# Fitting a minibinder to a Bacteroidota HTH protein

The binder covers a largely helical surface of an HTH domain-containing protein from a Bacteroidota bacterium, where hydrophobic side chains lie beside charged residues and exposed loop backbone. All structures and binding outcomes here are computer predictions, not measurements.

Target sequence: MNQQQRELVERIGVINEKLGLQPVAARVNALLLVSEKNRLTFDEIQEELQVSKSSVSNAINLLLSTGQIDYITLPGERKRYFRTNIEKWPRLIERLMDFAVMYRNLFREMMEMRHDKDPDFIRSVEGLIDFINRLLEEVPRMLNEYNQNRN

Starting minibinder, 82 residues: SEEEEEEEREQYLQQAQNYKRVIEEALEEGDEEEALFVLNRFLQFVAFVEENSDDEELMDILLSILLFAFIKVFYYIYRRRR

The two are predicted to dock like this:
Amino acid sequence: MNQQQRELVERIGVINEKLGLQPVAARVNALLLVSEKNRLTFDEIQEELQVSKSSVSNAINLLLSTGQIDYITLPGERKRYFRTNIEKWPRLIERLMDFAVMYRNLFREMMEMRHDKDPDFIRSVEGLIDFINRLLEEVPRMLNEYNQNRN
Amino acid sequence: SEEEEEEEREQYLQQAQNYKRVIEEALEEGDEEEALFVLNRFLQFVAFVEENSDDEELMDILLSILLFAFIKVFYYIYRRRR
Repeated sequence: MNQQQRELVERIGVINEKLGLQPVAARVNALLLVSEKNRLTFDEIQEELQVSKSSVSNAINLLLSTGQIDYITLPGERKRYFRTNIEKWPRLIERLMDFAVMYRNLFREMMEMRHDKDPDFIRSVEGLIDFINRLLEEVPRMLNEYNQNRN
Repeated sequence: SEEEEEEEREQYLQQAQNYKRVIEEALEEGDEEEALFVLNRFLQFVAFVEENSDDEELMDILLSILLFAFIKVFYYIYRRRR
């Protein structure tokens, strides 16, 4: 790993600490994201980070239990190869858009029932509905382009 | 047990609030790259909970928090590109 990659691991590690990970777990997660190999064994993680085996083991167990990493095994090998989970976002985006449709419809119903005349509140809700409608138009198009370019 | 399920639920909700807070702080500092990175991590976290929990009420809460964080990030980016 070159110096720029090591600096990126530290920067991502700091973000992971803000998210509540202890220092070693924060950097294991960052290392797996930055590493060119796409997957690392326990010993490779320990060697790269220069921390105790117990610290690496505790970090890996935490990250596995929270779904932030997973592992594979290769045929004929007993070693686990750890990797980060970054590929689930497109399916969740689709579900998120379905949820956005539900909220937009609920906001429309609420606005039809409302009899008060608070113009600031009305303007705010209408702005949110308009922005959700914009998202529902743009995001599926962007996701379709992403999937086509990935092939 | 019921107690273990309630503790797990509270931990998931606490983590969702952490994602939201870090995203909001990044946007206040104008750090678009950090906000997008953390939003991606938040998406992966919610997907994990969906696969590992049958709690539909929890999922509705998490999706609501995620949706509004998503809207905030992309509205910020949209305004800056105009």

Each mutant is made from the best design so far, called the baseline, and compared with it. Changes are always in the binder.

## The three binder helices and the target's loops

What happens with N to F at position 18, S to V at position 64 and F to G at position 70? The mutant scores far below the baseline. Originally, binder N18 grazes target L19, binder S64 hydrogen-bonds to target Y103, and binder F70 rests on target I93, L96 and L135. The mutant cannot be placed reliably. Losing the F70 ring is a plausible cause, though the three changes cannot be separated.

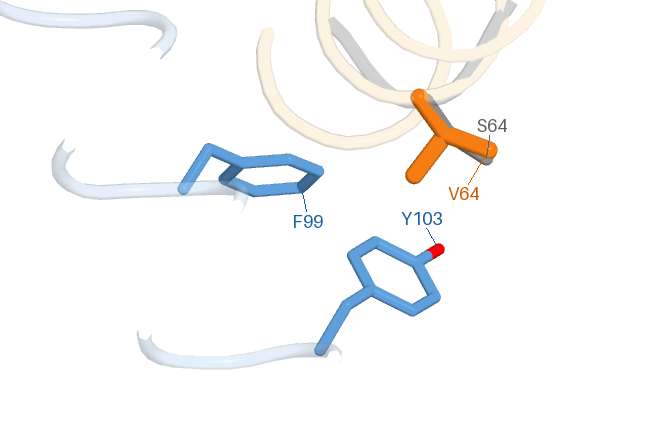
S to V at position 64, overlaid on the earlier pose, with the old side chain gray, the new orange and target F99 and Y103 blue. Each close-up shows one of several predicted models, with close polar atoms joined by dashes; the discussion ignores those that don't recur across predictions.

What about R to I at position 21, E to R at position 50 and L to I at position 63? Predicted affinity decreases sharply. In the baseline, binder R21 hydrogen-bonds to target K18's backbone, binder E50 forms salt bridges with target R91 and R95, and binder L63 meets target R95 and F99. No dependable pose emerges, but facing two arginines with a third may contribute.

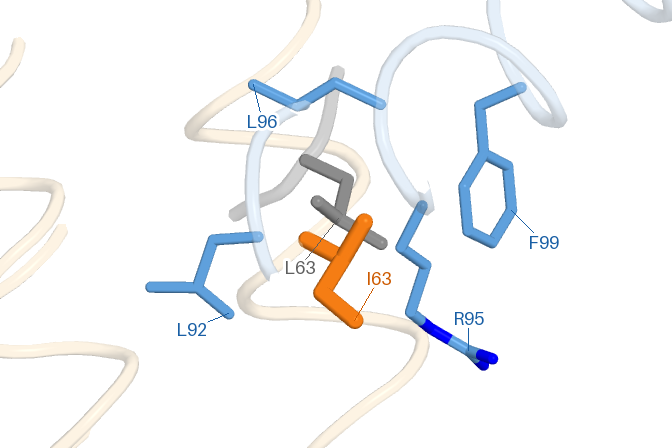
L to I at position 63, near target L92, R95, L96 and F99.

How does Q to N at position 44 fare? It scores above the baseline and replaces it. Both amides touch target I86, but backbone hydrogen bonding moves from target N85 and I86 to K88. Being one carbon shorter, asparagine may fit better where this loop enters a helix.

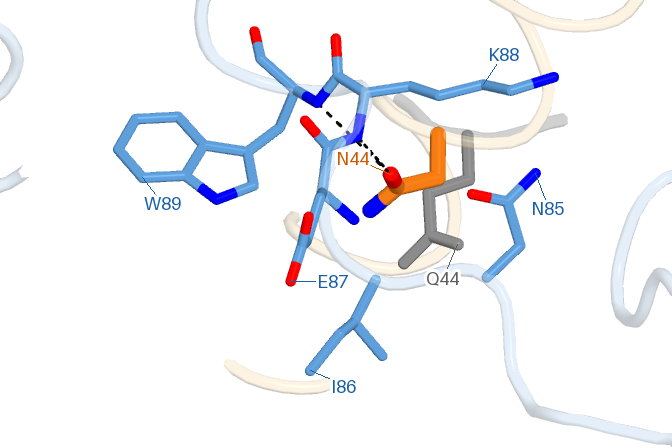
Q to N at position 44, beside target N85 through W89.

What follows from N to D at position 44, M to T at position 59 and L to I at position 66? Predicted affinity decreases. Position 44 shifts its hydrogen bond from target K88's backbone to W89's, position 59 still only brushes target R95, and position 66 loosens against target L96. A charge near backbone carbonyls or a branched side chain could be responsible, but neither is tested alone.

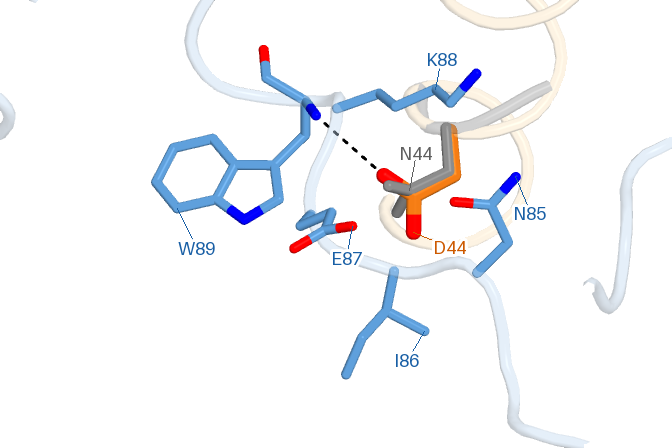
N to D at position 44, beside target N85 through W89.

Does Y to H at position 19 matter? The mutant scores about level with the baseline, so tyrosine stays. Either ring lies against target L19, suggesting that the smaller one covers it adequately.

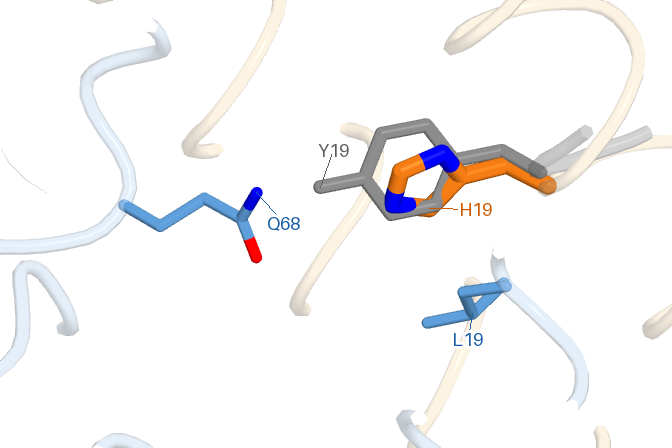
Y to H at position 19, near target L19 and Q68.

What comes of V to L at position 22, F to M at position 37 and M to Q at position 59? Predicted affinity decreases greatly. Beforehand, binder V22 contacts target K18 and L19, binder F37 covers target I12, I15 and L33, and binder M59 hardly reaches target R95. The first two may need their particular shapes, though the mutant's uncertain placement leaves this open.

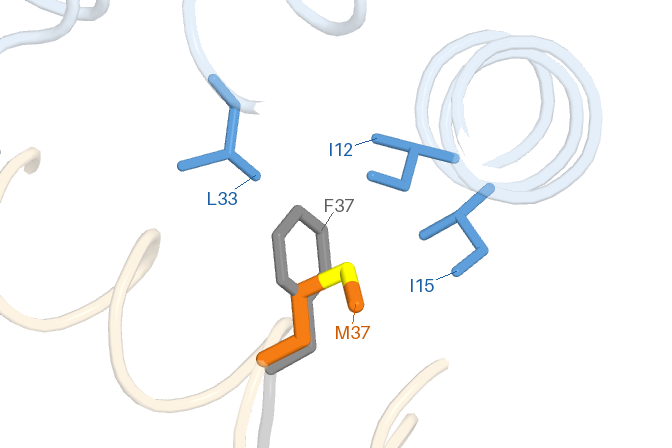
F to M at position 37, with target I12, I15 and L33.

And F to W at position 48? Predicted affinity increases, and the change is kept. Phenylalanine touches target T66 and G67, while tryptophan also reaches S65 and K88. Its larger ring probably covers more of this helix end and loop.

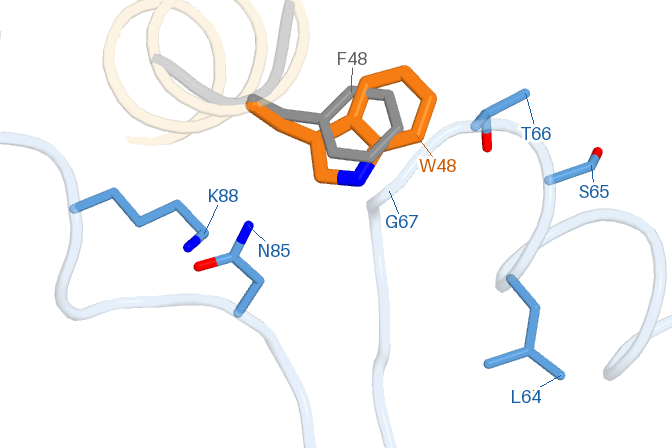
F to W at position 48, near target S65, T66, G67 and K88.

## The hydrophobic center and its charged border

What does F to E at position 70 do? This mutant scores far below the baseline. Phenylalanine nestles among target I93, L96, M97, L135 and V139, whereas glutamate only skims L96, M97 and V139. The likely cost is lost packing, together with a charge stranded in an oily pocket.

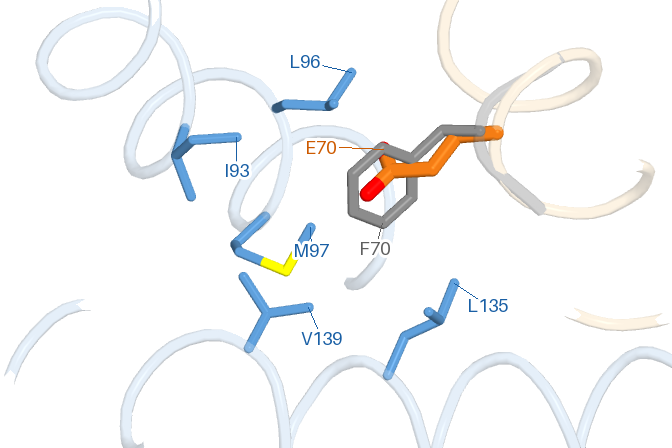
F to E at position 70, among target I93, L96, M97, L135 and V139.

How about L to R at position 66? Predicted affinity decreases steeply. Leucine sits against target L92 and L96, and the arginine mutant has no trustworthy pose. A long, charged side chain presumably fits poorly against two leucines.

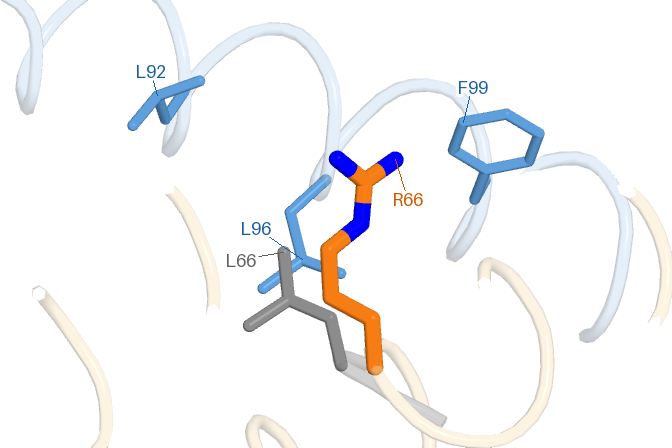
L to R at position 66, near target L92, L96 and F99.

Where do A to M at position 47, E to Q at position 51 and Y to L at position 78 lead? The mutant scores far below the baseline. Position 47 keeps target L92 but loses K88, and position 51 gives up its salt bridges with target K88 and R91. Position 78 retains target F131 and adds R134. Lost charge pairing is one plausible cause, and crowding at position 47 another.

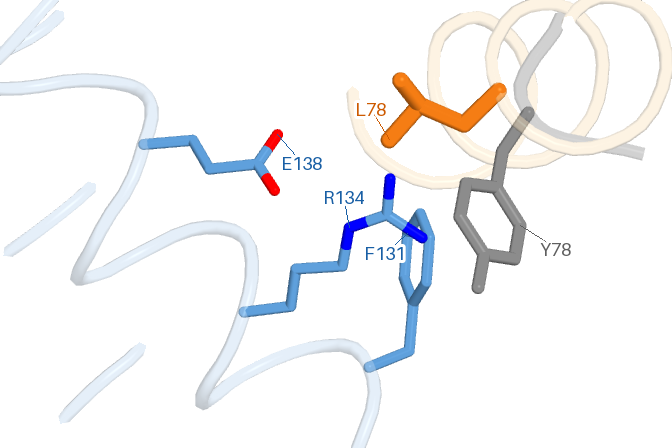
Y to L at position 78, near target F131, R134 and E138.

What is the effect of D to L at position 60? Predicted affinity is essentially unchanged, and aspartate remains. Leucine settles against target F99, which aspartate scarcely reaches, but this extra contact brings no evident benefit.

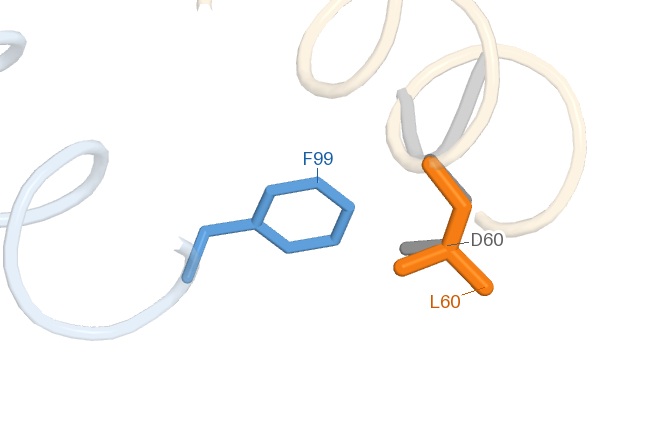
D to L at position 60, beside target F99.

Does F to L at position 68 make a difference? It scores about the same as the baseline and is not adopted. The smaller side chain largely lets go of target Y103, and binder S64 loses its hydrogen bond to that tyrosine. Neither interaction appears essential here.

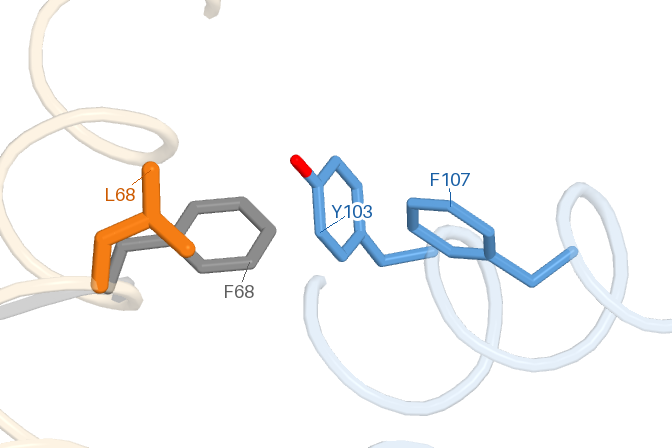
F to L at position 68, near target Y103 and F107.

What happens with E to D at position 51, D to F at position 60 and Y to K at position 78? Predicted affinity increases, and all three enter the baseline. Binder D51 preserves the salt bridges with target K88 and R91. Position 60 goes from grazing target F99 to lying against F99 and M102. Position 78 trades contact with target F131 for a salt bridge with target E138, although the positive target R134 is close. Hydrophobic coverage and charge pairing may both help, but no single change can take the credit.

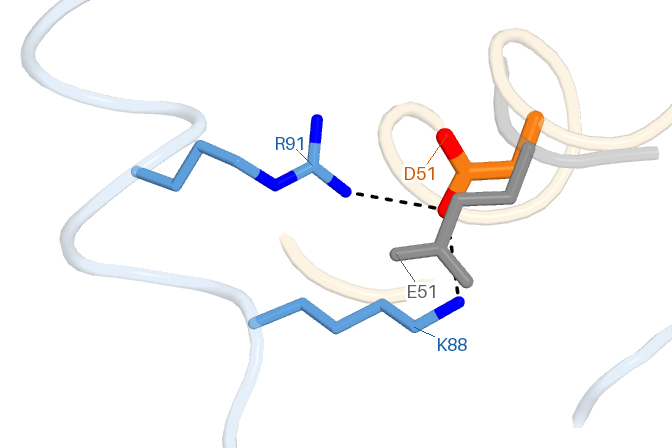
E to D at position 51, facing target K88 and R91.

## Along the binder's second and third helices

How does L to I at position 43 compare? It scores far below the baseline. Both isomers contact target W89, L92 and I93, so the contacts do not explain the drop. Isoleucine branches nearer the backbone, which might strain the helix or its packing.

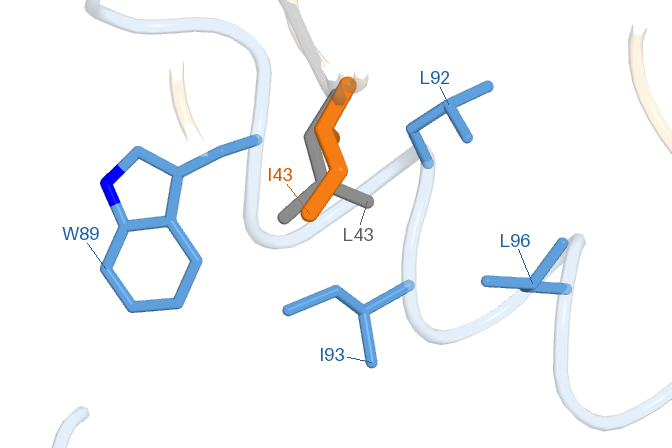
L to I at position 43, among target W89, L92, I93 and L96.

What about S to P at position 64? Predicted affinity decreases. Serine touches target Y103, while proline meets target F99, and binder F60 loses its own contact there. Proline lacks the backbone hydrogen that helices use for bonding, so it may distort this one.

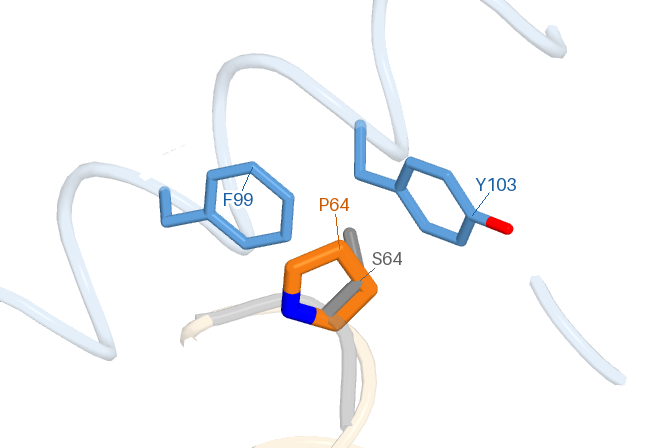
S to P at position 64, near target F99 and Y103.

What does K to D at position 78 bring? Predicted affinity holds roughly steady, and lysine stays. The salt bridge switches from target E138 to R134, and aspartate also touches target F131. This edge seems to offer a partner for either charge.

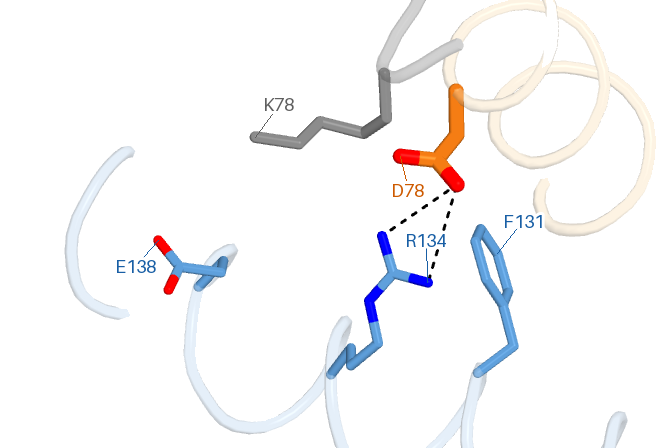
K to D at position 78, with target F131, R134 and E138.

And F to M at position 60? The mutant scores on a par with the baseline, which keeps phenylalanine. Both side chains cover target F99 and M102, suggesting that a ring is not required.

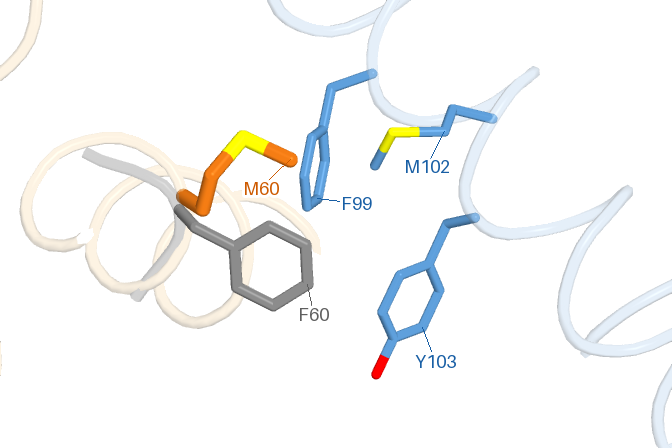
F to M at position 60, near target F99, M102 and Y103.

How does L to A at position 66 fare? It scores above the baseline and is kept. Alanine still touches target L96 but releases L92, which binder L63 now contacts. Binder A47 gains a backbone hydrogen bond to target R91, while binder E50 loses its salt bridge to that arginine. A small nonpolar side chain may let its neighbors settle more favorably.

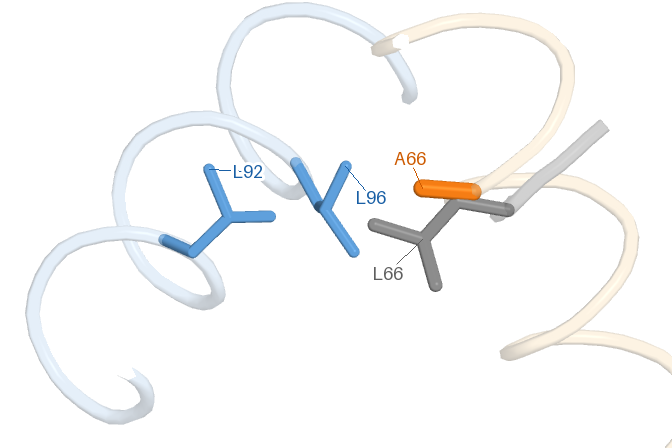
L to A at position 66, beside target L92 and L96.

## The whole interface

This last mutant is the best overall and scores far above the starting design. It carries binder residues N44, W48, D51, F60, A66 and K78.

Final sequence: SEEEEEEEREQYLQQAQNYKRVIEEALEEGDEEEALFVLNRFLNFVAWVEDNSDDEELMFILLSIALFAFIKVFYYIKRRRR

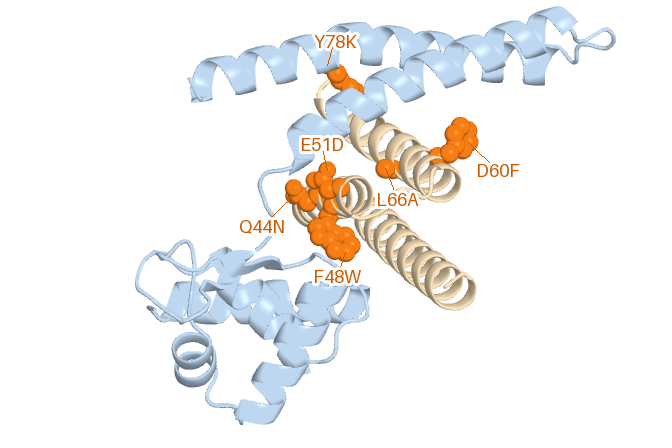
The final complex, with the target pale blue, the binder pale orange and side chains that differ from the start as orange spheres.

The predictions favor a closely fitted hydrophobic center, with binder F70 in the pocket around target I93, L96 and L135, and binder L43 against target W89, L92 and I93. At nearby position 66 they prefer alanine to leucine. Along the target's loops, they favor a short amide at binder position 44 and a broad tryptophan ring at 48.

Evidence from combined changes is less certain. It supports keeping binder V22 and F37, acids at positions 50 and 51 opposite target K88, R91 and R95, and a large nonpolar residue at position 60. Binder positions 19 and 68 tolerate histidine and leucine respectively, and position 78 accepts either charge.

The predictions argue against charges at binder positions 66 and 70, proline at 64 and isoleucine at 43, where even a swap between isomers is costly.